# Editing a minibinder against a VapC toxin

The target was a type II toxin-antitoxin system VapC family toxin from Desulfocurvibacter africanus.

Target sequence: MASRLLLDTCALLWWFGNPGKLSAAARQAIEESDLLVSAVSGYEIALKINLGKLELSMDLGELLVAVKAYPGMRPLPVTMEHAAMAGALPFTHKDPFDRIIVAQAKVEGVKIVTSDAVFEEYGVGVVW

Starting minibinder: METEEEKEIRRIARRIFREVFSLAQEILKKNKNAGKKTRESIFGGLVEVGEILKLLIKVRRKQ

Backbone model:
Amino acid sequence: MASRLLLDTCALLWWFGNPGKLSAAARQAIEESDLLVSAVSGYEIALKINLGKLELSMDLGELLVAVKAYPGMRPLPVTMEHAAMAGALPFTHKDPFDRIIVAQAKVEGVKIVTSDAVFEEYGVGVVW
Amino acid sequence: METEEEKEIRRIARRIFREVFSLAQEILKKNKNAGKKTRESIFGGLVEVGEILKLLIKVRRKQ
Repeated sequence: MASRLLLDTCALLWWFGNPGKLSAAARQAIEESDLLVSAVSGYEIALKINLGKLELSMDLGELLVAVKAYPGMRPLPVTMEHAAMAGALPFTHKDPFDRIIVAQAKVEGVKIVTSDAVFEEYGVGVVW
Repeated sequence: METEEEKEIRRIARRIFREVFSLAQEILKKNKNAGKKTRESIFGGLVEVGEILKLLIKVRRKQ
């Protein structure tokens, strides 16, 4: 029985670029679960590259090809429902990318693969 | 209702994909002057590997 998980941006990048940075539980979850990759992660990566805050050994287009080709990983668009949920979250967390990721996990009923335990403050399950 | 065998096959397929991806990246690092067409051919091959692995997982689950 394959459960669905949502990858945060760091987990996505580490899986393809440096899987040793992932915990054993995160690696196992990525291998065993159906995976969602938020469209906001694509935005976040592109923005950080443009600002000079992130360097990749592959370009973003190549990363998106890998996401779509990976058996059991698919992009998750940001819907109006996702956006509305993100706007309604309690004020305890300010990062807009994280708020959207949390909202998507809540709406989709899935846990998040992330090293950041702060997501549990929103009542979302975390795998790490 | 997924069996432990089906889970293991899926795990193996996903590990294979990541290893092929890692190989593609190593090739590109050693050929950093590779043009756009060469990169597209390599990643096109990765797409085909991914599609084969997805089909193999699907066929296995029908048994």

Every structure and outcome here comes from computation, and no affinity was measured.

## Step 1: R15N and L46E

With R15N and L46E together, predicted affinity fell sharply from that of the starting design, which remained the parent sequence. The binder's Arg15, on helix 1, had formed a salt bridge with the target's Glu31, while Leu46, on helix 2, had grazed the target's Ala66 and Ala69.

The variant could not be placed reliably on the target. Asparagine cannot supply a salt bridge, and glutamate would put a charge beside two methyl groups, so either edit could have been responsible.

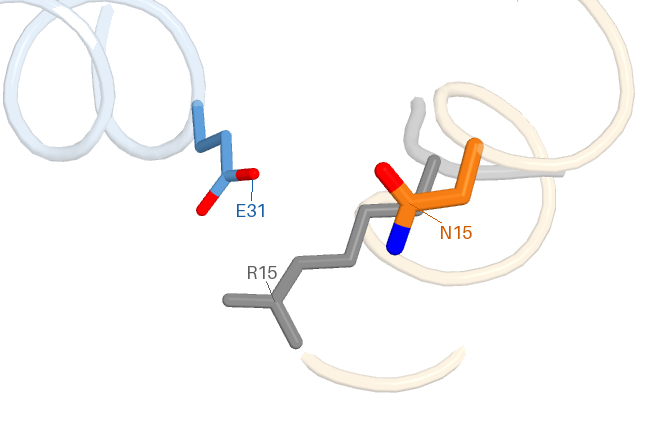
R15N beside the target's Glu31, with the old side chain in gray, the new one in orange and target residues in blue. The close-ups each come from a single predicted structure, whose polar contacts are dashed; only those that persist from model to model count as bonds in the text.

## Step 2: G35S, V47A and R60A

The combination of G35S, V47A and R60A raised predicted affinity and became the parent sequence. Binder positions 35, in the loop, and 60, on helix 2, had no lasting target contact before or after. Ala47 brushed the target's Val65 and Ala69, as valine had.

The gains appeared elsewhere. The binder's Arg10 and Arg39 formed hydrogen bonds to the backbone of target Glu31 and Ser57, respectively, and its Ile57 settled against target Pro71. The helices may have seated a little differently, but no single edit could be credited.

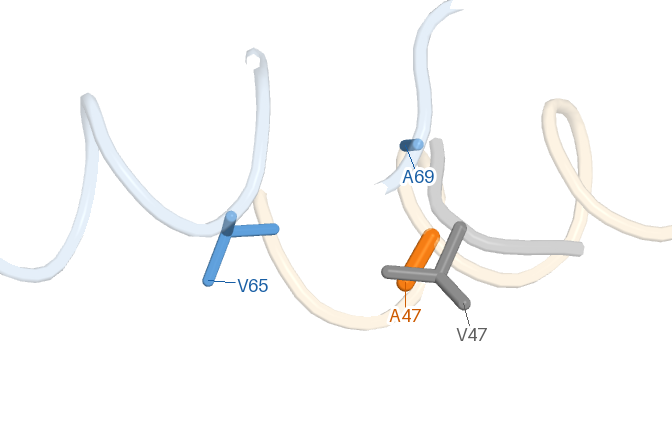
V47A with the target's Val65 and Ala69.

## Step 3: F21Y

F21Y left predicted affinity essentially unchanged and was not kept. On helix 1, tyrosine lay against the same hydrophobic target residues as phenylalanine: Phe16, Met58 and Ala66. The binder's Arg14 lost its packing with target Glu31, and Arg18 with target Pro19, at little apparent cost. The shared aromatic ring probably did the work, with the hydroxyl tolerated but unrewarded.

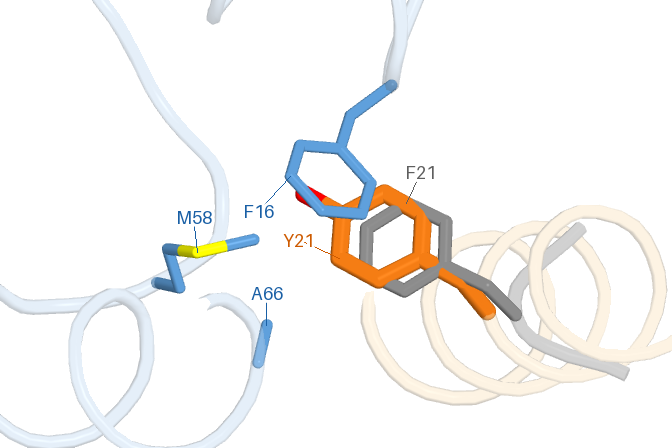
F21Y among the target's Phe16, Met58 and Ala66.

## Step 4: I57T

The I57T variant was expected to be a weaker binder than the parent sequence and was dropped. Ile57, late in helix 2, had rested on the target's Pro71, whereas threonine made no lasting contact. The hydrogen bond from binder Arg10 to the backbone of target Glu31 also disappeared. A proline ring offers a nonpolar surface, which the shorter, more polar threonine was probably less able to cover.

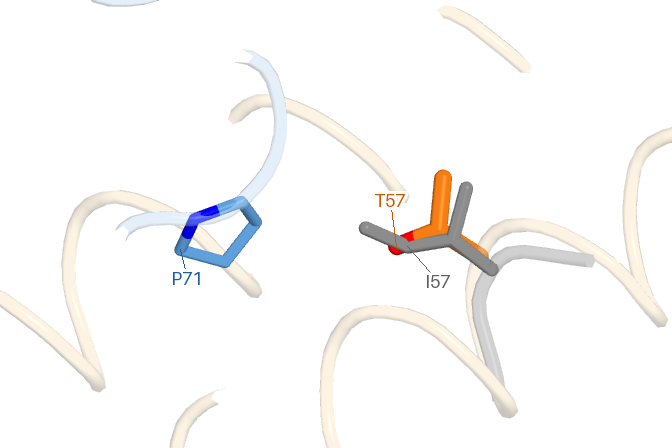
I57T next to the target's Pro71.

## Step 5: F17G

Predicted affinity was lower with F17G, so the parent sequence stayed. From helix 1, Phe17 had covered the target's Ala69, Tyr70 and Pro71, and glycine kept none of that contact. The binder's Arg15 gained packing with target Glu31, while Arg14 lost a hydrogen bond to the backbone of target Ile30.

Removing the ring likely left a gap over a hydrophobic patch. Glycine's flexibility may also have made the helix less stable.

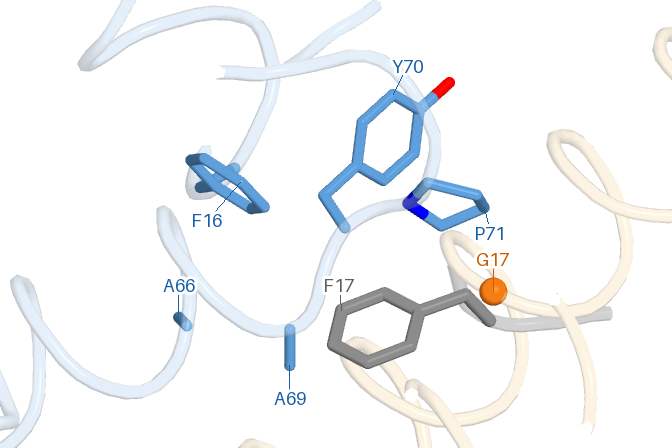
F17G with the target's Phe16, Ala66, Ala69, Tyr70 and Pro71.

## Step 6: K54F

K54F was computed to be strongly unfavorable and was discarded. Lys54, on helix 2, had done two jobs, lying along the target's Ala69 and Pro71 and hydrogen bonding to the backbone of target Lys68. Phenylalanine did neither and only skimmed target Arg74. The binder also lost Ile57's contact with target Pro71 and Arg10's hydrogen bond to target Glu31.

Lysine seems to suit this spot because it pairs a flexible, nonpolar stem with a hydrogen-bonding tip. A rigid ring cannot offer that combination.

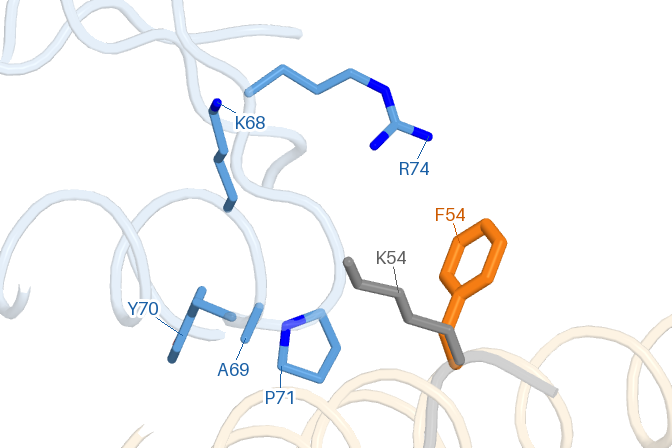
K54F near the target's Lys68, Ala69, Pro71 and Arg74.

## Step 7: F17H, F21W and F43R

Combining F17H, F21W and F43R sent predicted affinity far below that of the parent sequence, and none was retained. The binder's Phe17 had covered target Ala69, Tyr70 and Pro71, and Phe21 had met target Phe16, Met58 and Ala66. Phe43, on helix 2, had leaned on target Glu62 and Val65.

No trustworthy arrangement of the complex emerged. Swapping these rings for a more polar one, a bulkier one and a charged chain plausibly disrupted the hydrophobic face, though each edit's share was unknown.

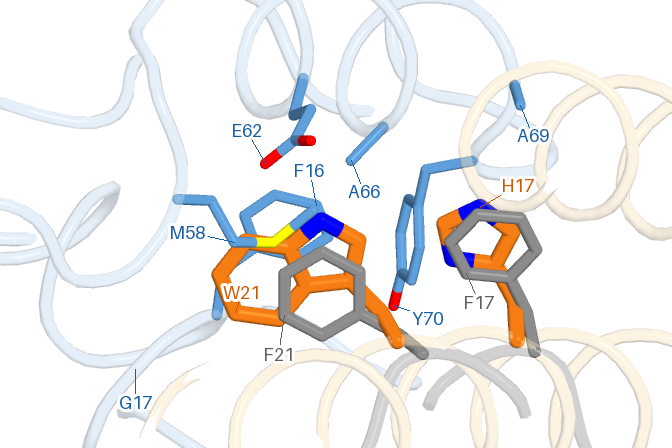
F17H and F21W with target residues including Phe16, Met58, Ala66, Ala69 and Tyr70.

## Step 8: F17K and I57M

A variant carrying F17K and I57M was expected to be a much weaker binder and was set aside. In the parent sequence, both Phe17 and Ile57 touched the target's Pro71, with Phe17 also reaching Ala69 and Tyr70.

The variant's position on the target was too uncertain to read contacts from. A charge over that nonpolar patch is a plausible cause, in line with the cost of losing the ring in step 5, but methionine was never tested alone.

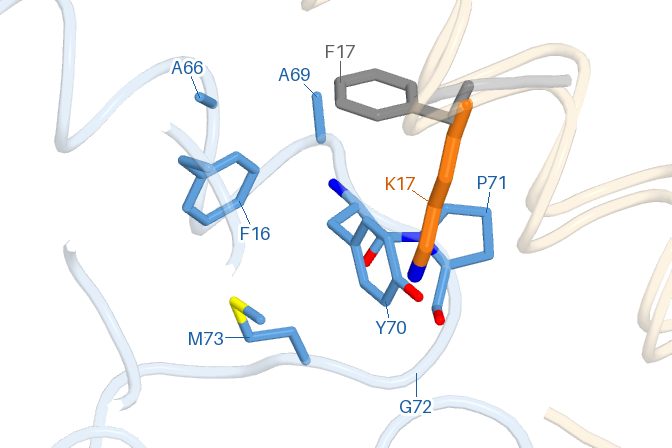
F17K, with the variant laid onto the parent sequence's pose, near the target's Ala69, Tyr70 and Pro71.

## Step 9: R14L

Predicted affinity rose with R14L, and this variant became the parent sequence. Arg14, on helix 1, had formed a salt bridge with the target's Asp34 and hydrogen bonds to the backbone of target Ile30, Glu31, Ser33 and Pro71. Leucine gave all of these up but kept the packing against target Glu31, Tyr70 and Pro71. The binder's Met1 also picked up a contact with the target's Met1.

Polar bonds must repay the cost of pulling charged groups out of water, and arginine's may not have done so. Leucine probably fitted the same surface without that penalty, and it also favors helices.

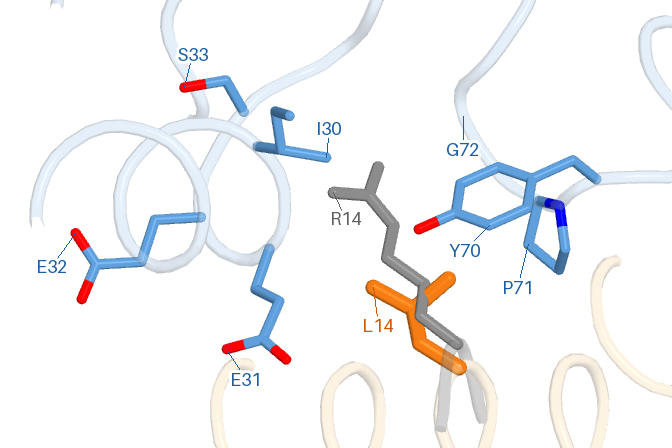
R14L with target residues including Glu31, Tyr70 and Pro71.

## Step 10: E2I and F17T

Pairing E2I with F17T lowered predicted affinity steeply, and neither edit was carried forward. Near the binder's N-terminus, Ile2 packed against target Met1 and Ala2, which glutamate had only brushed. Thr17 still reached target Tyr70 and Pro71 but lost Ala69.

Elsewhere, the binder's Arg10 gained a hydrogen bond to the backbone of target Ser33, Arg18 met target Tyr70, and the contact between the two Met1 residues vanished. Given step 5, the missing Phe17 ring was the likelier cause of the fall, although this pair could not prove it.

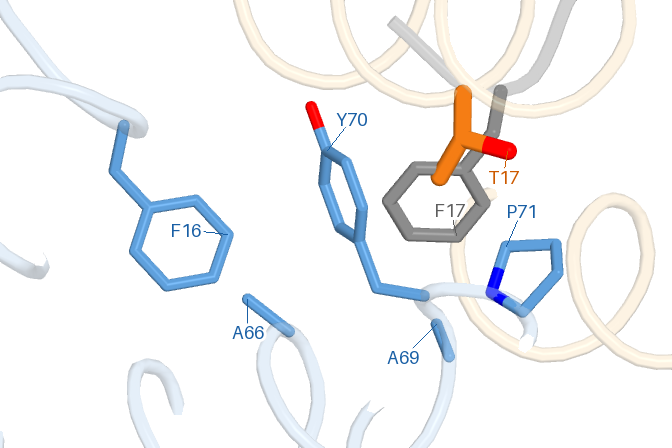
F17T with the target's Phe16, Ala66, Ala69, Tyr70 and Pro71.

## Step 11: Q25M and L55E

Together, Q25M and L55E were computed to be favorable, and both entered the parent sequence. Gln25, on helix 1, had hydrogen bonded to the target's Ser57, which methionine merely grazed. Position 55, on helix 2, stayed clear of the target, and the binder's Met1 lost its packing with target Met1.

These contacts did not explain the gain. Glutamate may suit an outward-facing position better than leucine, but the two edits were not separated.

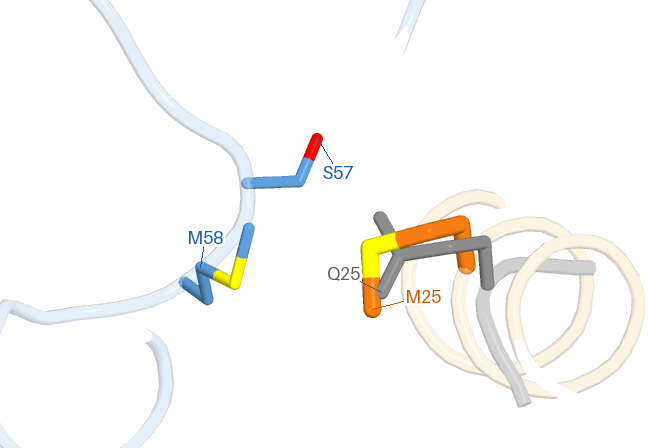
Q25M beside the target's Ser57 and Met58.

## Step 12: R18K, L28F and F43L

Predicted affinity was far lower with R18K, L28F and F43L, so the parent sequence stood. On helix 1, Arg18 had lain against the target's Trp15, and Leu28 had just reached target Ser57. On helix 2, Phe43 had spanned target Met58, Glu62 and Val65.

The variant had no dependable placement on the target. Lysine lacks arginine's flat end group, which suits a tryptophan neighbor, leucine covers less than Phe43 did, and a ring at position 28 might cause crowding. Any of these could have contributed.

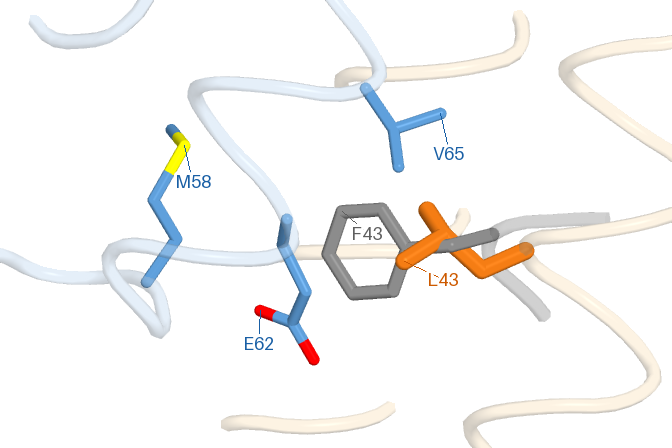
F43L with the target's Met58, Glu62 and Val65.

## Step 13: M1H and S41A

M1H with S41A made no real difference to predicted affinity, and the pair was not adopted. The binder's first residue only brushed the target's Met1, whether it was methionine or histidine. Position 41, on helix 2, had no lasting contact either way. Both sites were probably too peripheral to matter much.

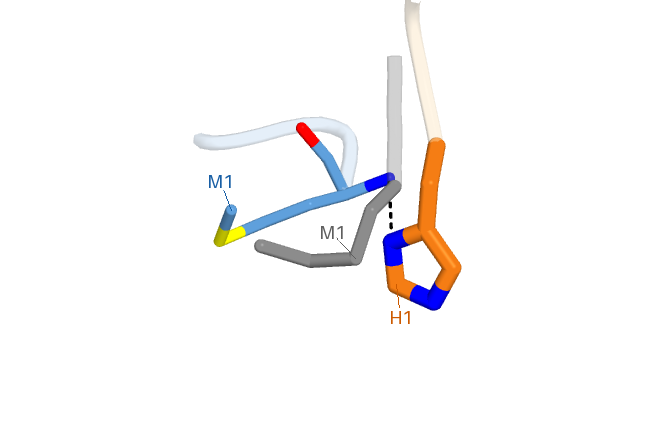
The binder's M1H edit beside the target's Met1.

## Step 14: K58E

Predicted affinity held about level with K58E, and the parent sequence kept its lysine. Neither side chain at this helix 2 position engaged the target, which likely explains why even a charge reversal was tolerated.

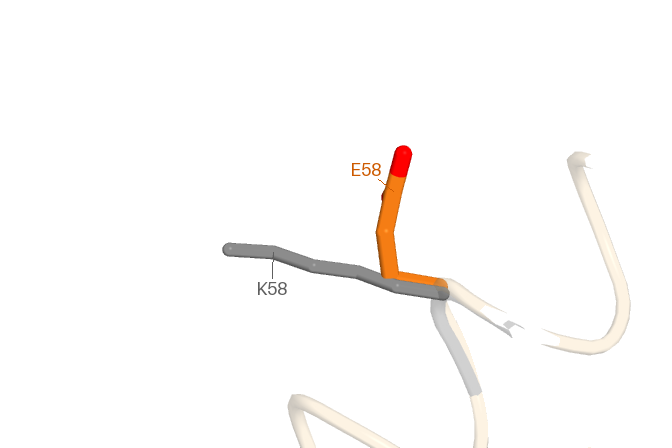
K58E, with no target residue close enough to be drawn.

## Step 15: L14F

L14F caused a large fall in predicted affinity and was rejected. Phenylalanine kept leucine's contacts with target Glu31, Tyr70 and Pro71 and added Gly72, while binder Arg11 gained packing with target Glu32. On helix 2, however, Leu46 lost its contact with target Ala66, and Lys54 with target Ala69.

The rigid ring may have wedged the binder out of its best position. Alongside step 9, this suggested that position 14 favors a nonpolar side chain of moderate size.

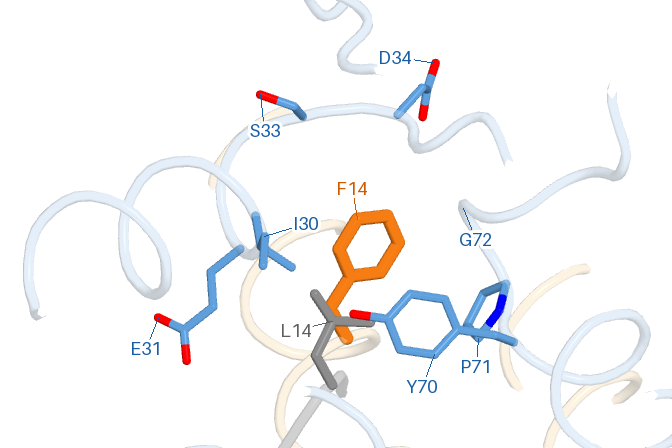
L14F with target residues including Glu31, Tyr70, Pro71 and Gly72.

## Step 16: M1H and R15K

The variant with M1H and R15K was expected to bind about as well as the parent sequence, which was retained. His1 again only grazed the target's Met1. Binder Arg15 no longer had a lasting target contact by this stage, and lysine made none, so a charge-preserving swap had little to disturb. Binder Arg18 gained a hydrogen bond to the backbone of target Trp15, without evident benefit.

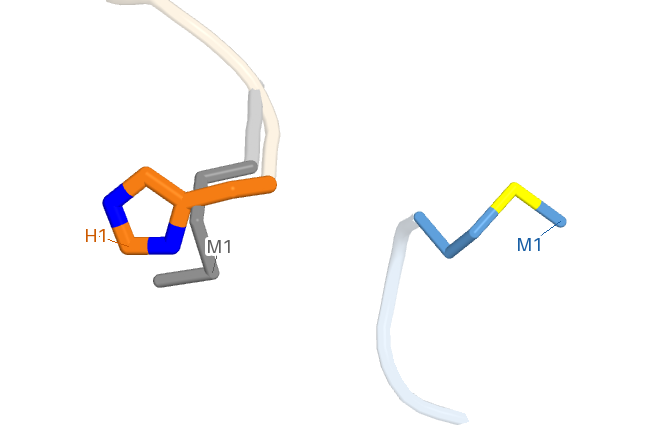
M1H on the binder, next to the target's Met1.

## Step 17: L56K and V59E

L56K and V59E were computed to be unfavorable as a pair and were left behind. Neither helix 2 position engaged the target before or after. Even so, binder Leu46 lost its packing with target Ala66, and Lys54 with target Ala69, while Arg18 gained a salt bridge to target Glu31.

The effect was presumably indirect. Charges in place of hydrophobic side chains may have loosened the binder's own fold and shifted helix 2.

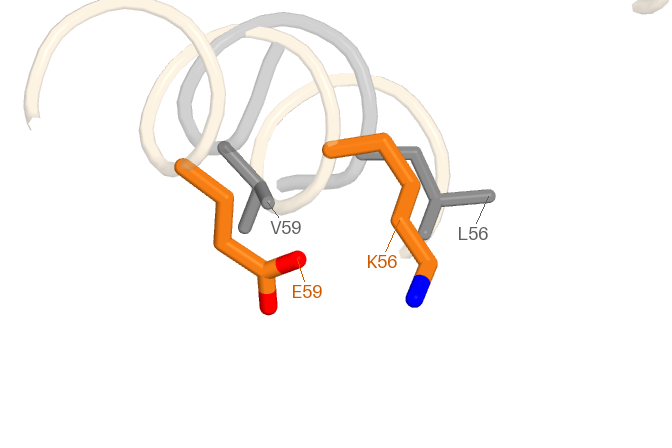
L56K and V59E, with no target residue near enough to be drawn.

## Step 18: K36Q and E48K

Predicted affinity was about the same with K36Q and E48K, and neither was kept. Both helix 2 positions lacked lasting target contacts with either side chain. They probably faced solvent, where one polar residue can often replace another.

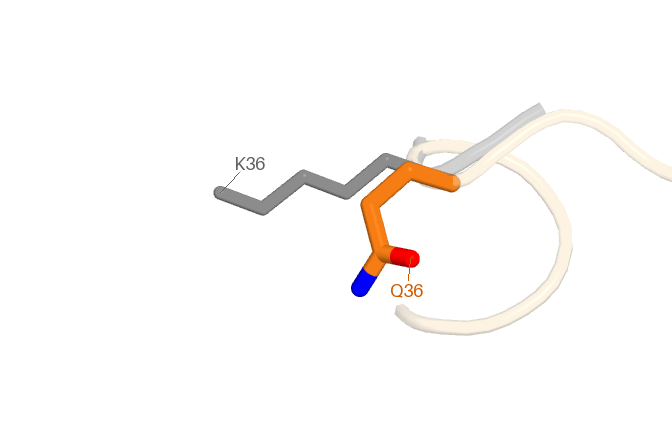
K36Q, with no target residue within drawing range.

## Step 19: R10Q

With R10Q, the design was expected to be a weaker binder, and the edit was not retained. Arg10, on helix 1, had lain against the target's Glu32 and hydrogen bonded to its backbone. Glutamine only skimmed target Glu31, Glu32 and Ser33, and binder Leu46 lost its contact with target Ala66. Arginine's longer reach and positive charge probably suited this acidic stretch better.

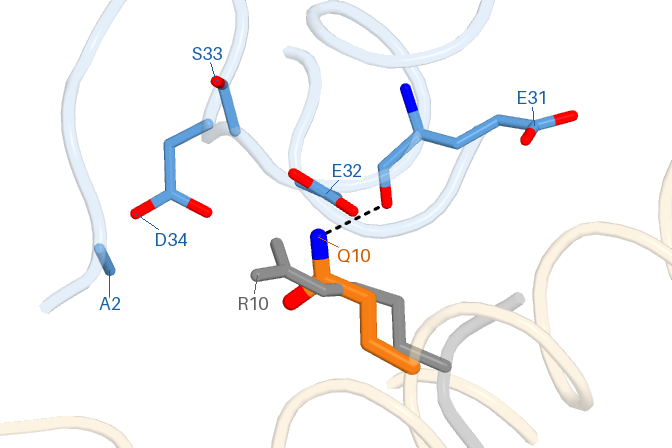
R10Q with target residues including Glu31, Glu32, Ser33 and Asp34.

## The final design

The best design was the parent sequence from step 11, carrying R14L, Q25M, G35S, V47A, L55E and R60A. Its predicted affinity was far higher than that of the starting design, and its interface was modelled with confidence.

Final sequence: METEEEKEIRRIALRIFREVFSLAMEILKKNKNASKKTRESIFGGLAEVGEILKELIKVARKQ

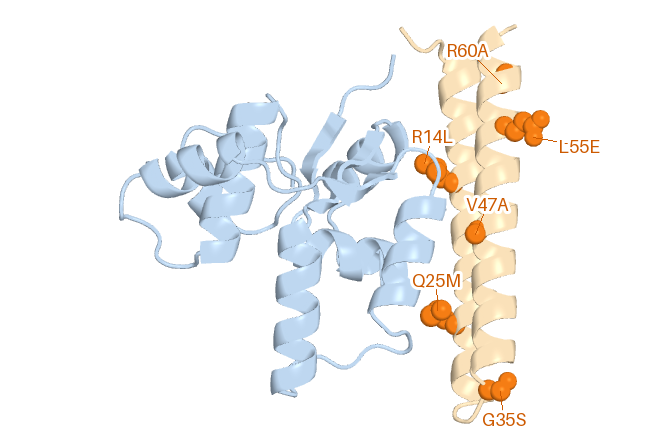
The whole final complex, with the target in pale blue, the binder in pale orange and side chains that differ from the start as orange spheres.

## What this target wants from a binder

The predictions favored nonpolar cover for the target's Ala69, Tyr70 and Pro71, with phenylalanine at binder position 17, leucine at 14 and isoleucine over threonine at 57. Lys54 added both packing and a hydrogen bond to the backbone of target Lys68. Position 21 accepted phenylalanine or tyrosine against target Phe16, Met58 and Ala66. The binder's Phe43 and Leu46 extended this face, though neither was edited alone.

Around that face, the modelled interface used binder arginines: Arg10 and Arg11 at target Glu32, Arg18 at target Trp15, and Arg39 at target Ser57 and Glu62. Of these, only Arg10 was tested by itself, and it was preferred to glutamine.

The predictions argued against losing the ring at binder position 17, placing phenylalanine at 14 or 54, and charging 56 and 59 together. Positions 1, 36, 41, 48 and 58 tolerated the edits tried. Added contacts did not guarantee higher predicted affinity, and the favored designs kept their hydrophobic face closely fitted even when that meant giving up polar bonds.